Side chains at the interface of a minibinder and a DnaB-like helicase domain

The surface that the binder covers is mostly helical. One part offers a cluster of aromatic rings, a tyrosine and two adjacent tryptophans, with an arginine just beyond. Another presents small residues alongside the charged side chains of arginine, lysine and glutamate. This surface belongs to a DnaB-like helicase N-terminal domain-containing protein from Caballeronia, and the sequence used here may be just one domain of it.

Target sequence: MNFESDRFTQAEQRVLACLLQDTRALLRCPNLMPNDFRHGLHGSIFATIRALEKEGQPVNVPSVHAYLCKWWRLTDAGIAAYLQALGAIPVRPPREIGHFAAVMRNGKWT

The starting minibinder, 70 residues long: DAELERELRALQEHSLAFARRIPVDDLAWFKQQRRRQIAGKRSREFVRRFNRFLDRDLDALAREMRAAAQ

Computed backbone of the complex, before any changes:
Amino acid sequence: MNFESDRFTQAEQRVLACLLQDTRALLRCPNLMPNDFRHGLHGSIFATIRALEKEGQPVNVPSVHAYLCKWWRLTDAGIAAYLQALGAIPVRPPREIGHFAAVMRNGKWT
Amino acid sequence: DAELERELRALQEHSLAFARRIPVDDLAWFKQQRRRQIAGKRSREFVRRFNRFLDRDLDALAREMRAAAQ
Repeated sequence: MNFESDRFTQAEQRVLACLLQDTRALLRCPNLMPNDFRHGLHGSIFATIRALEKEGQPVNVPSVHAYLCKWWRLTDAGIAAYLQALGAIPVRPPREIGHFAAVMRNGKWT
Repeated sequence: DAELERELRALQEHSLAFARRIPVDDLAWFKQQRRRQIAGKRSREFVRRFNRFLDRDLDALAREMRAAAQ
């Protein structure tokens, strides 16, 4: 797994970082959908977070990884490390998630 | 082929169980991801039958889930 340096990919990563650190930040981006993510893996991670929330389950790196393995059958050895890296990105979840969500969606409807 | 039938049924059952855990508003996106995951990785007959299942059975499930949520 490689982190891309473009601003859209970085914004997607920061949205996911916010949610991995404080899932209540999801309330700050109610219009964000899995289809808004340019990268398929990021969409799958976001959809997993929404599914765990629907079930009332904890949202953290181990729970998201287990869900991706069990339900998405994503067992690539690099996925666990990538999730850990996402969860470690320094963000302020309730304050910043709205900004990153807007950045990642910019240009999708031009 | 008996192996194709077994694998197809298993994936269909897994996909329905998975889809029930997903918020209903995400199911259209979920269908696209399942379609992409099998494209080029399975025989043409498997893909054709699995895509038909996605279009018929997941759409029916989405209607059921929306009705239950009012």

The binder meets the target with its first two helices and the loop between them. From helix 1, His14, Ala17, Phe18 and Arg21 gather around the target's Trp71. The loop runs past the target's Arg50, Ala51 and Lys54, while Trp29, Phe30 and Gln33 of helix 2 rest against the target's Trp72.

Each round makes one or more swaps in the template, meaning the best binder so far, and compares the result with it. All structures and binding effects here are computed, and only experiments could confirm them.

Round 1 tries p.Phe18Met + p.Arg21Trp + p.Pro23Tyr + p.Trp29Ile and comes out far behind in the prediction. In the template, Phe18 sits against the target's aromatic cluster, Arg21 forms a salt bridge with target Glu55, Pro23 lies along target Arg50, Ala51 and Lys54, and Trp29 covers a broad patch from target Pro34 to Trp72. The variant has no reliable modelled placement, and with both helices and the loop altered, no single swap can be blamed.

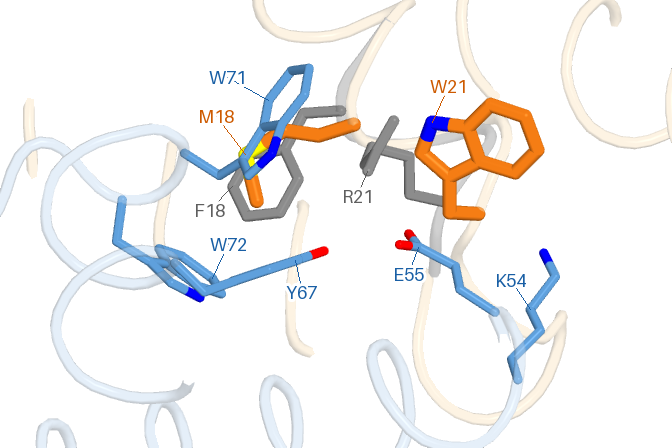
The swaps p.Arg21Trp and p.Phe18Met, laid onto the template's pose near target Glu55, Tyr67, Trp71 and Trp72, with old side chains gray, new ones orange and target residues blue. Dashes in these pictures mark polar contacts in a single prediction; the text counts only contacts that most of the models share.

Round 2, p.Ile22Leu, ranks better. This loop residue hydrogen-bonds to target Lys54 through its backbone both before and after the swap. Nearby, binder Arg21 stops packing against target Glu55, though the salt bridge stays, and binder Pro23 loses touch with target Lys54. These contacts do not explain the gain. Leucine branches farther from the backbone than isoleucine and may suit the loop's shape better. Leu22 joins the template.

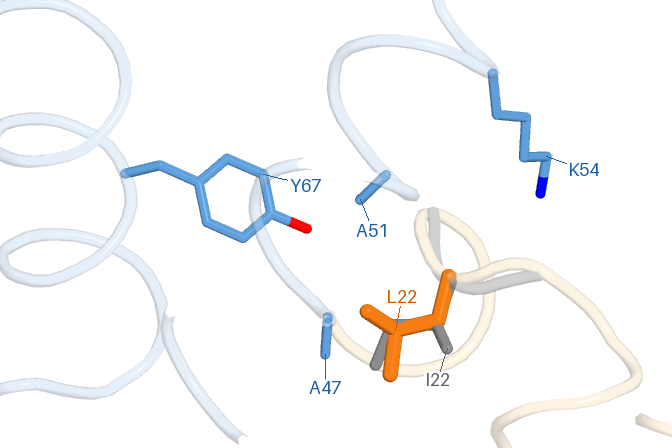
The swap p.Ile22Leu beside target Ala47, Ala51, Lys54 and Tyr67.

In round 3, p.Pro23Phe ranks worse. Proline touches target Arg50 and Ala51, whereas phenylalanine reaches Arg50 and Lys54, and binder Asp26 no longer packs against Arg50. An aromatic ring can lie along such long basic side chains, but in this template that may not repay the lost contacts or proline's rigidity. Pro23 stays.

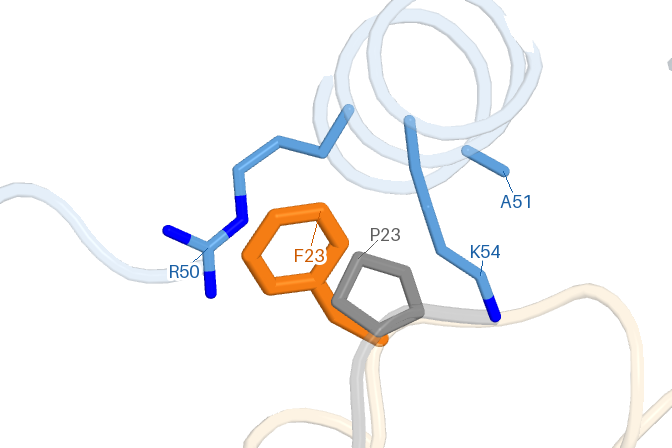
The swap p.Pro23Phe with target Arg50, Ala51 and Lys54.

Round 4 combines p.Arg21Met + p.Leu22Gln + p.Asp25Leu + p.Phe30Met, and falls far behind in the prediction. Methionine cannot reproduce Arg21's salt bridge to target Glu55, the loop's leucine turns polar, and helix 2 gives up a ring that rested on target Trp72. Binder Asp25 only grazes target Met33 and Arg50 to begin with. No trustworthy complex emerges to show which change matters.

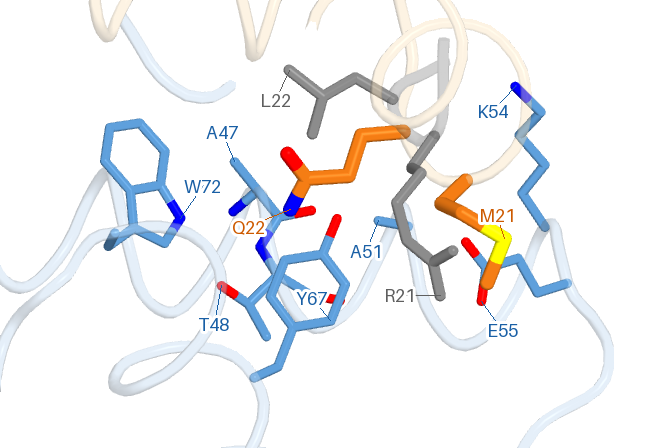
The swaps p.Leu22Gln and p.Arg21Met, overlaid on the template's pose near target Ala51, Lys54, Glu55 and Tyr67.

Round 5 makes the single swap p.Arg21Leu, which ranks far worse. Arginine does two jobs at the end of helix 1: it packs against target Trp71 and pairs its positive tip with target Glu55. Leucine is shorter and uncharged, and the variant finds no convincing position on the target. The likely lesson is that this site needs reach and charge, which a hydrophobic side chain alone does not supply.

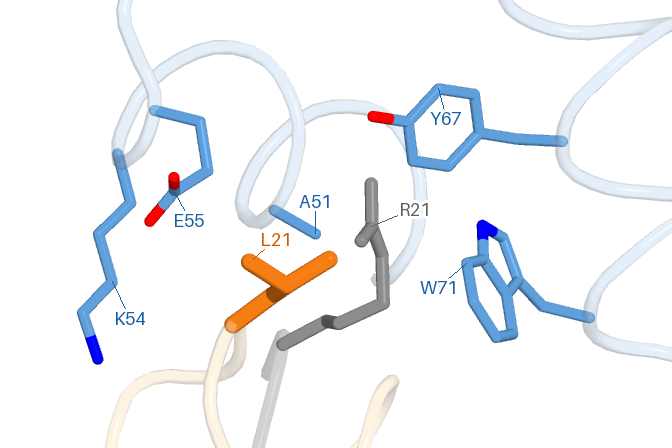
The swap p.Arg21Leu among target Lys54, Glu55, Tyr67 and Trp71.

With p.Phe18Met, round 6 comes out ahead in the prediction. Methionine keeps phenylalanine's contacts with target Trp71 and Trp72 but lets go of Tyr67. In the loop, binder Leu22 gains contact with target Ala47 while Pro23 loses Ala51. A flexible, sulfur-containing side chain fits well against aromatic rings and may let the loop settle differently. Met18 is carried forward. This same swap was part of round 1, so a poorly ranked combination can conceal a useful change.

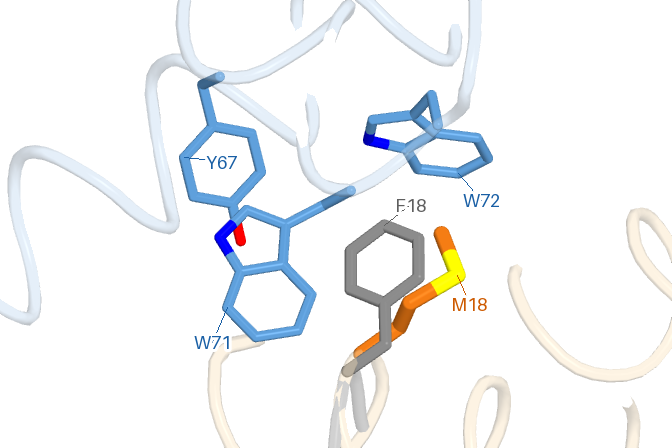
The swap p.Phe18Met against target Tyr67, Trp71 and Trp72.

Round 7, p.Met18Asp + p.Asp25Asn + p.Trp29Tyr + p.Phe30Asp, ranks far worse and yields no dependable bound structure. In the template, Met18, Trp29 and Phe30 all touch target Trp72, while Asp25 sits at the edge of the interface. Placing two carboxylates where nonpolar groups met tryptophan is probably costly, since a charge must shed water to be buried, though the swaps are not tested separately.

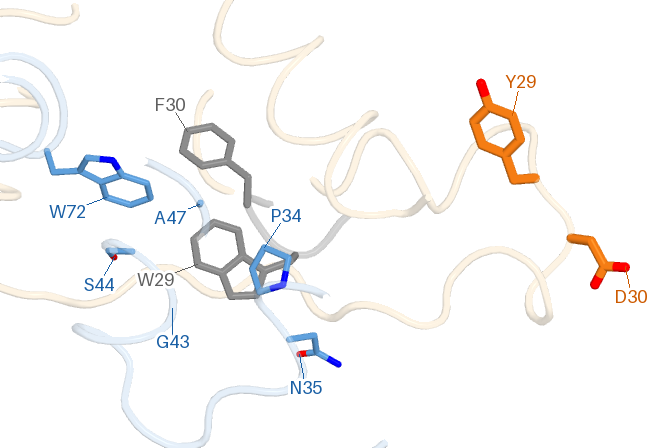
The swaps p.Trp29Tyr and p.Phe30Asp, superimposed on the template's pose near target Pro34, Gly43, Ser44 and Trp72.

Round 8 brings p.Met18Trp + p.Arg21Val + p.Leu22Asn + p.Asp25Tyr, and the design lands far behind in the prediction. A bulky ring replaces the methionine at the target's tryptophans, asparagine replaces the leucine at target Ala47, and tyrosine enlarges a peripheral residue. The variant's placement is too uncertain to interpret. Losing Arg21's pairing with target Glu55 could be enough, judging from round 5.

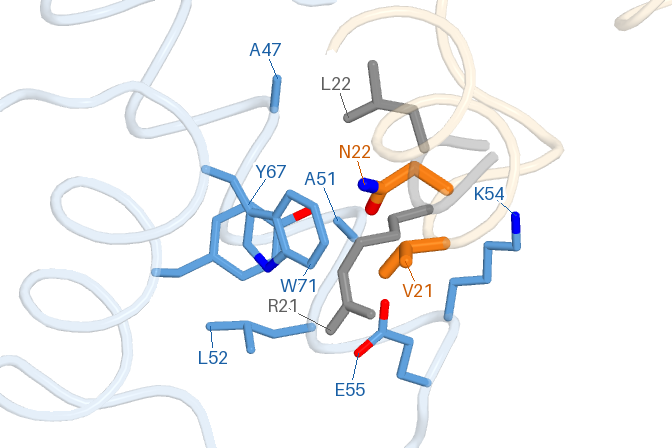
The swaps p.Arg21Val and p.Leu22Asn, set onto the template's pose near target Ala47, Lys54, Glu55 and Trp71.

In round 9, p.Leu22Ile ranks far worse. The backbone hydrogen bond to target Lys54 survives, but the contact with Ala47 disappears, and binder Pro23 regains target Ala51 and Lys54. This agrees with round 2: in two different templates, leucine is preferred to its isomer. Side-chain shape is the plausible reason, although the contacts alone hardly account for so large a drop.

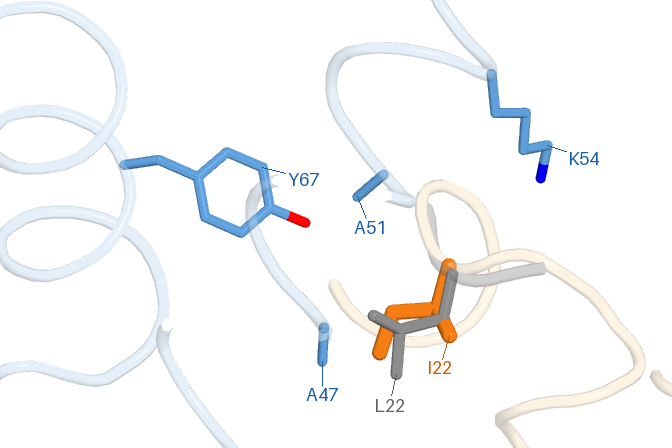
The swap p.Leu22Ile near target Ala47, Ala51, Lys54 and Tyr67.

Round 10 tests p.Asp26Trp, which comes out far behind in the prediction. Near the start of helix 2, Asp26 packs against target Pro34 and Arg50 and makes a salt bridge with the latter. With tryptophan there, the binder cannot be placed with confidence. The swap removes a charge and adds much bulk, and either could be responsible.

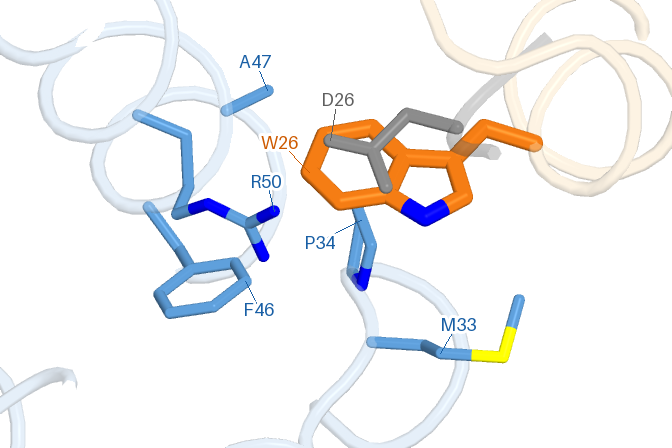
The swap p.Asp26Trp beside target Met33, Pro34 and Arg50.

Round 11, p.Arg20Gly + p.Arg21Glu + p.Asp26Glu + p.Gln33Met, also ranks far worse, with no credible modelled complex. Binder Arg20 hydrogen-bonds through its backbone to target Lys54, and glycine may loosen the helix that positions it. Glu21 would face the like charge of target Glu55. The other swaps lengthen the acid paired with target Arg50 and replace the glutamine on target Trp72. Charge reversal is a natural suspect, but nothing isolates it.

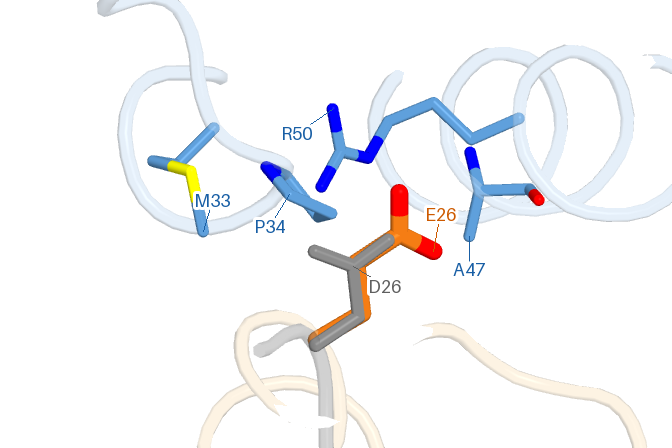
The swap p.Asp26Glu, laid onto the template's pose near target Met33, Pro34, Ala47 and Arg50.

Round 12 tries p.Ala17Glu + p.Met18Phe + p.Pro23Phe + p.Trp29Phe and comes out ahead in the prediction. Glu17 touches target Trp71 as alanine did, and Phe18 recovers target Tyr67. Phe23 adds target Lys54 to proline's contact with Arg50. Phe29 keeps tryptophan's contacts with target Pro34, Asn35, Gly43, Ser44 and Trp72, giving up Ala47.

Helix 1 adjusts too. Binder Leu11 now reaches target Arg73, and His14 moves its hydrogen bond from the backbone of target Trp71 to that of Lys70. The backbone bond to target Lys54 passes from binder Arg20 to Arg21, and Leu22 leaves target Ala47. All four swaps enter the template, and the credit belongs to the set. Phe23 ranked worse alone, and Met18 had beaten Phe18, so either their effects depend on context or the other swaps outweigh them.

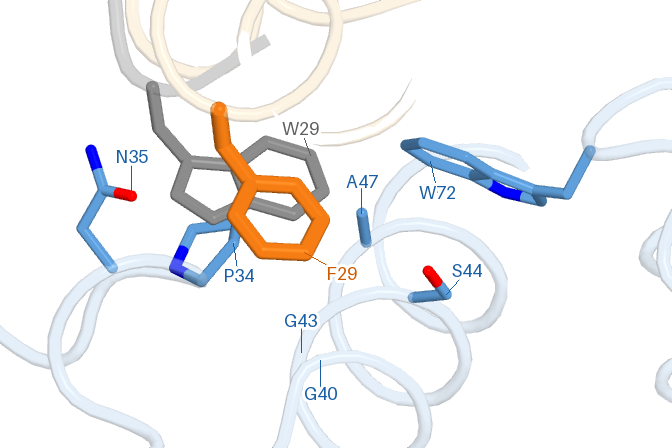
The swap p.Trp29Phe with target Pro34, Asn35, Gly43, Ser44 and Trp72.

Round 13, p.Glu3Ala, comes out about level in the prediction. Neither residue makes lasting contact with the target from this early part of helix 1, so little effect is expected. The template keeps Glu3.

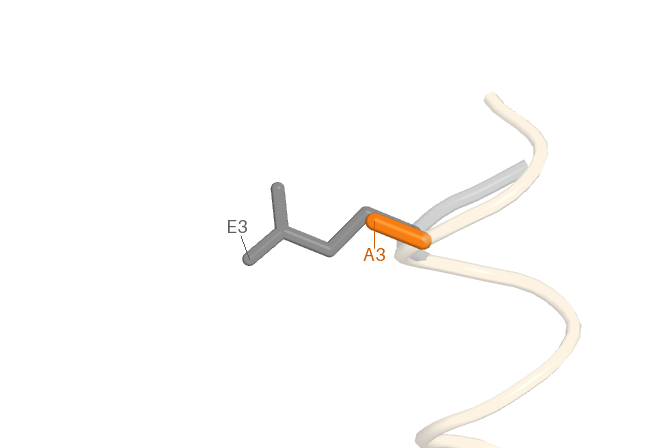
The swap p.Glu3Ala, with no target residue near enough to draw.

In round 14, p.Phe29Met ranks worse. Methionine still meets target Pro34, Gly43 and Trp72 but misses Asn35 and Ser44. Binder Gln33 gains a hydrogen bond to the backbone of target Trp72, and binder Arg34 packs against target Arg73, yet these do not make up the difference. A flat ring probably covers this patch of small residues better than a narrow chain.

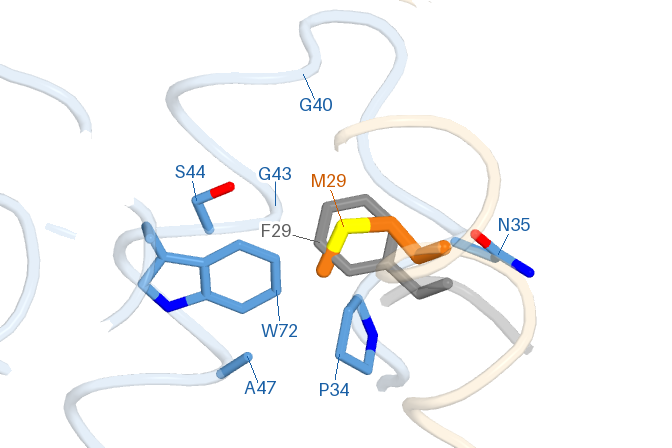
The swap p.Phe29Met over target Pro34, Asn35, Gly43, Ser44 and Trp72.

Round 15 adds just a hydroxyl, p.Phe18Tyr, and falls far behind in the prediction. The ring still packs against target Tyr67, Trp71 and Trp72, and even gains a hydrogen bond to Trp72, so the contacts offer no direct explanation. Perhaps this site, which accepts phenylalanine or methionine, charges more for burying a polar group than the new bond returns.

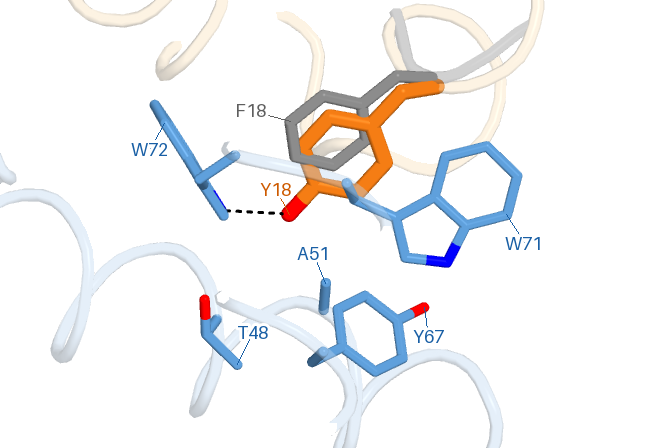
The swap p.Phe18Tyr among target Ala51, Tyr67, Trp71 and Trp72.

Round 16, p.His14Ser + p.Phe18Leu + p.Arg21Asn + p.Phe23Ser, ranks far worse. Ser14 hydrogen-bonds to target Arg73 but loses histidine's packing and its bond to target Lys70. Leu18 retains the aromatic neighbours of phenylalanine. Asn21 only brushes the target, forfeiting the Glu55 salt bridge and the Lys54 hydrogen bond, and Ser23 trades packing for a hydrogen bond to target Arg50. Elsewhere, binder Leu22 gains target Ala47 and Trp72, while Leu11 and the like-charged Arg42 lose their proximity to target Arg73. Smaller side chains seem to thin the interface, though their separate shares are unknown.

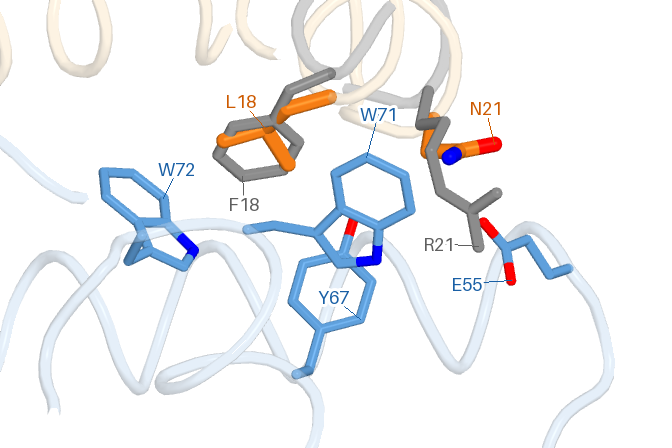
The swaps p.Arg21Asn and p.Phe18Leu near target Glu55, Tyr67, Trp71 and Trp72.

The best design overall is the template from round 12. It differs from the start by p.Ala17Glu + p.Ile22Leu + p.Pro23Phe + p.Trp29Phe, ranks far better, and has a confidently predicted interface.

Final sequence: DAELERELRALQEHSLEFARRLFVDDLAFFKQQRRRQIAGKRSREFVRRFNRFLDRDLDALAREMRAAAQ

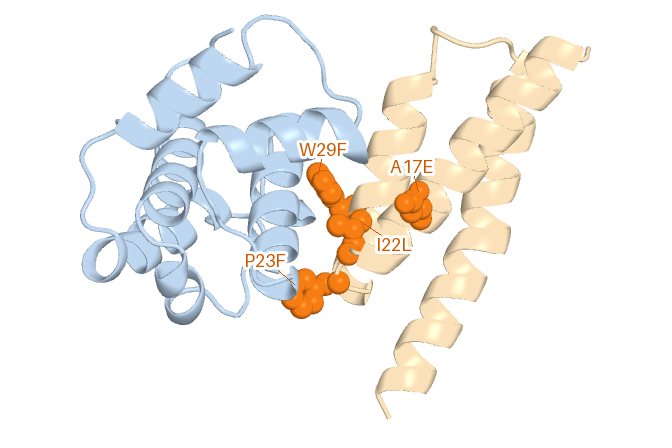
The whole final complex, with the target pale blue, the binder pale orange and the side chains that differ from the start as orange spheres.

For this target, the predictions favor a binder that surrounds Trp71 and Trp72 with close packing and holds a salt bridge at each of Glu55 and Arg50. On the binder, that means a long, positive arginine at 21 and an aspartate at 26, since every variant that changes either ranks far worse. Position 18 suits phenylalanine or methionine, the loop prefers leucine at 22, and position 29 does better with an aromatic ring than with methionine. Phe23 and Glu17 are supported only as part of a combination.

Binder His14, Phe30 and Gln33 complete the cover of the target's tryptophans, and in the final model Arg34 and Gln37 hydrogen-bond to the target backbone from Trp71 to Arg73, though none of these is tested alone. The predictions argue against tyrosine at 18, isoleucine at 22, loss of the charge at 21 and a bulky neutral residue at 26. An added hydrogen bond, as at position 18, is no guarantee of better predicted binding.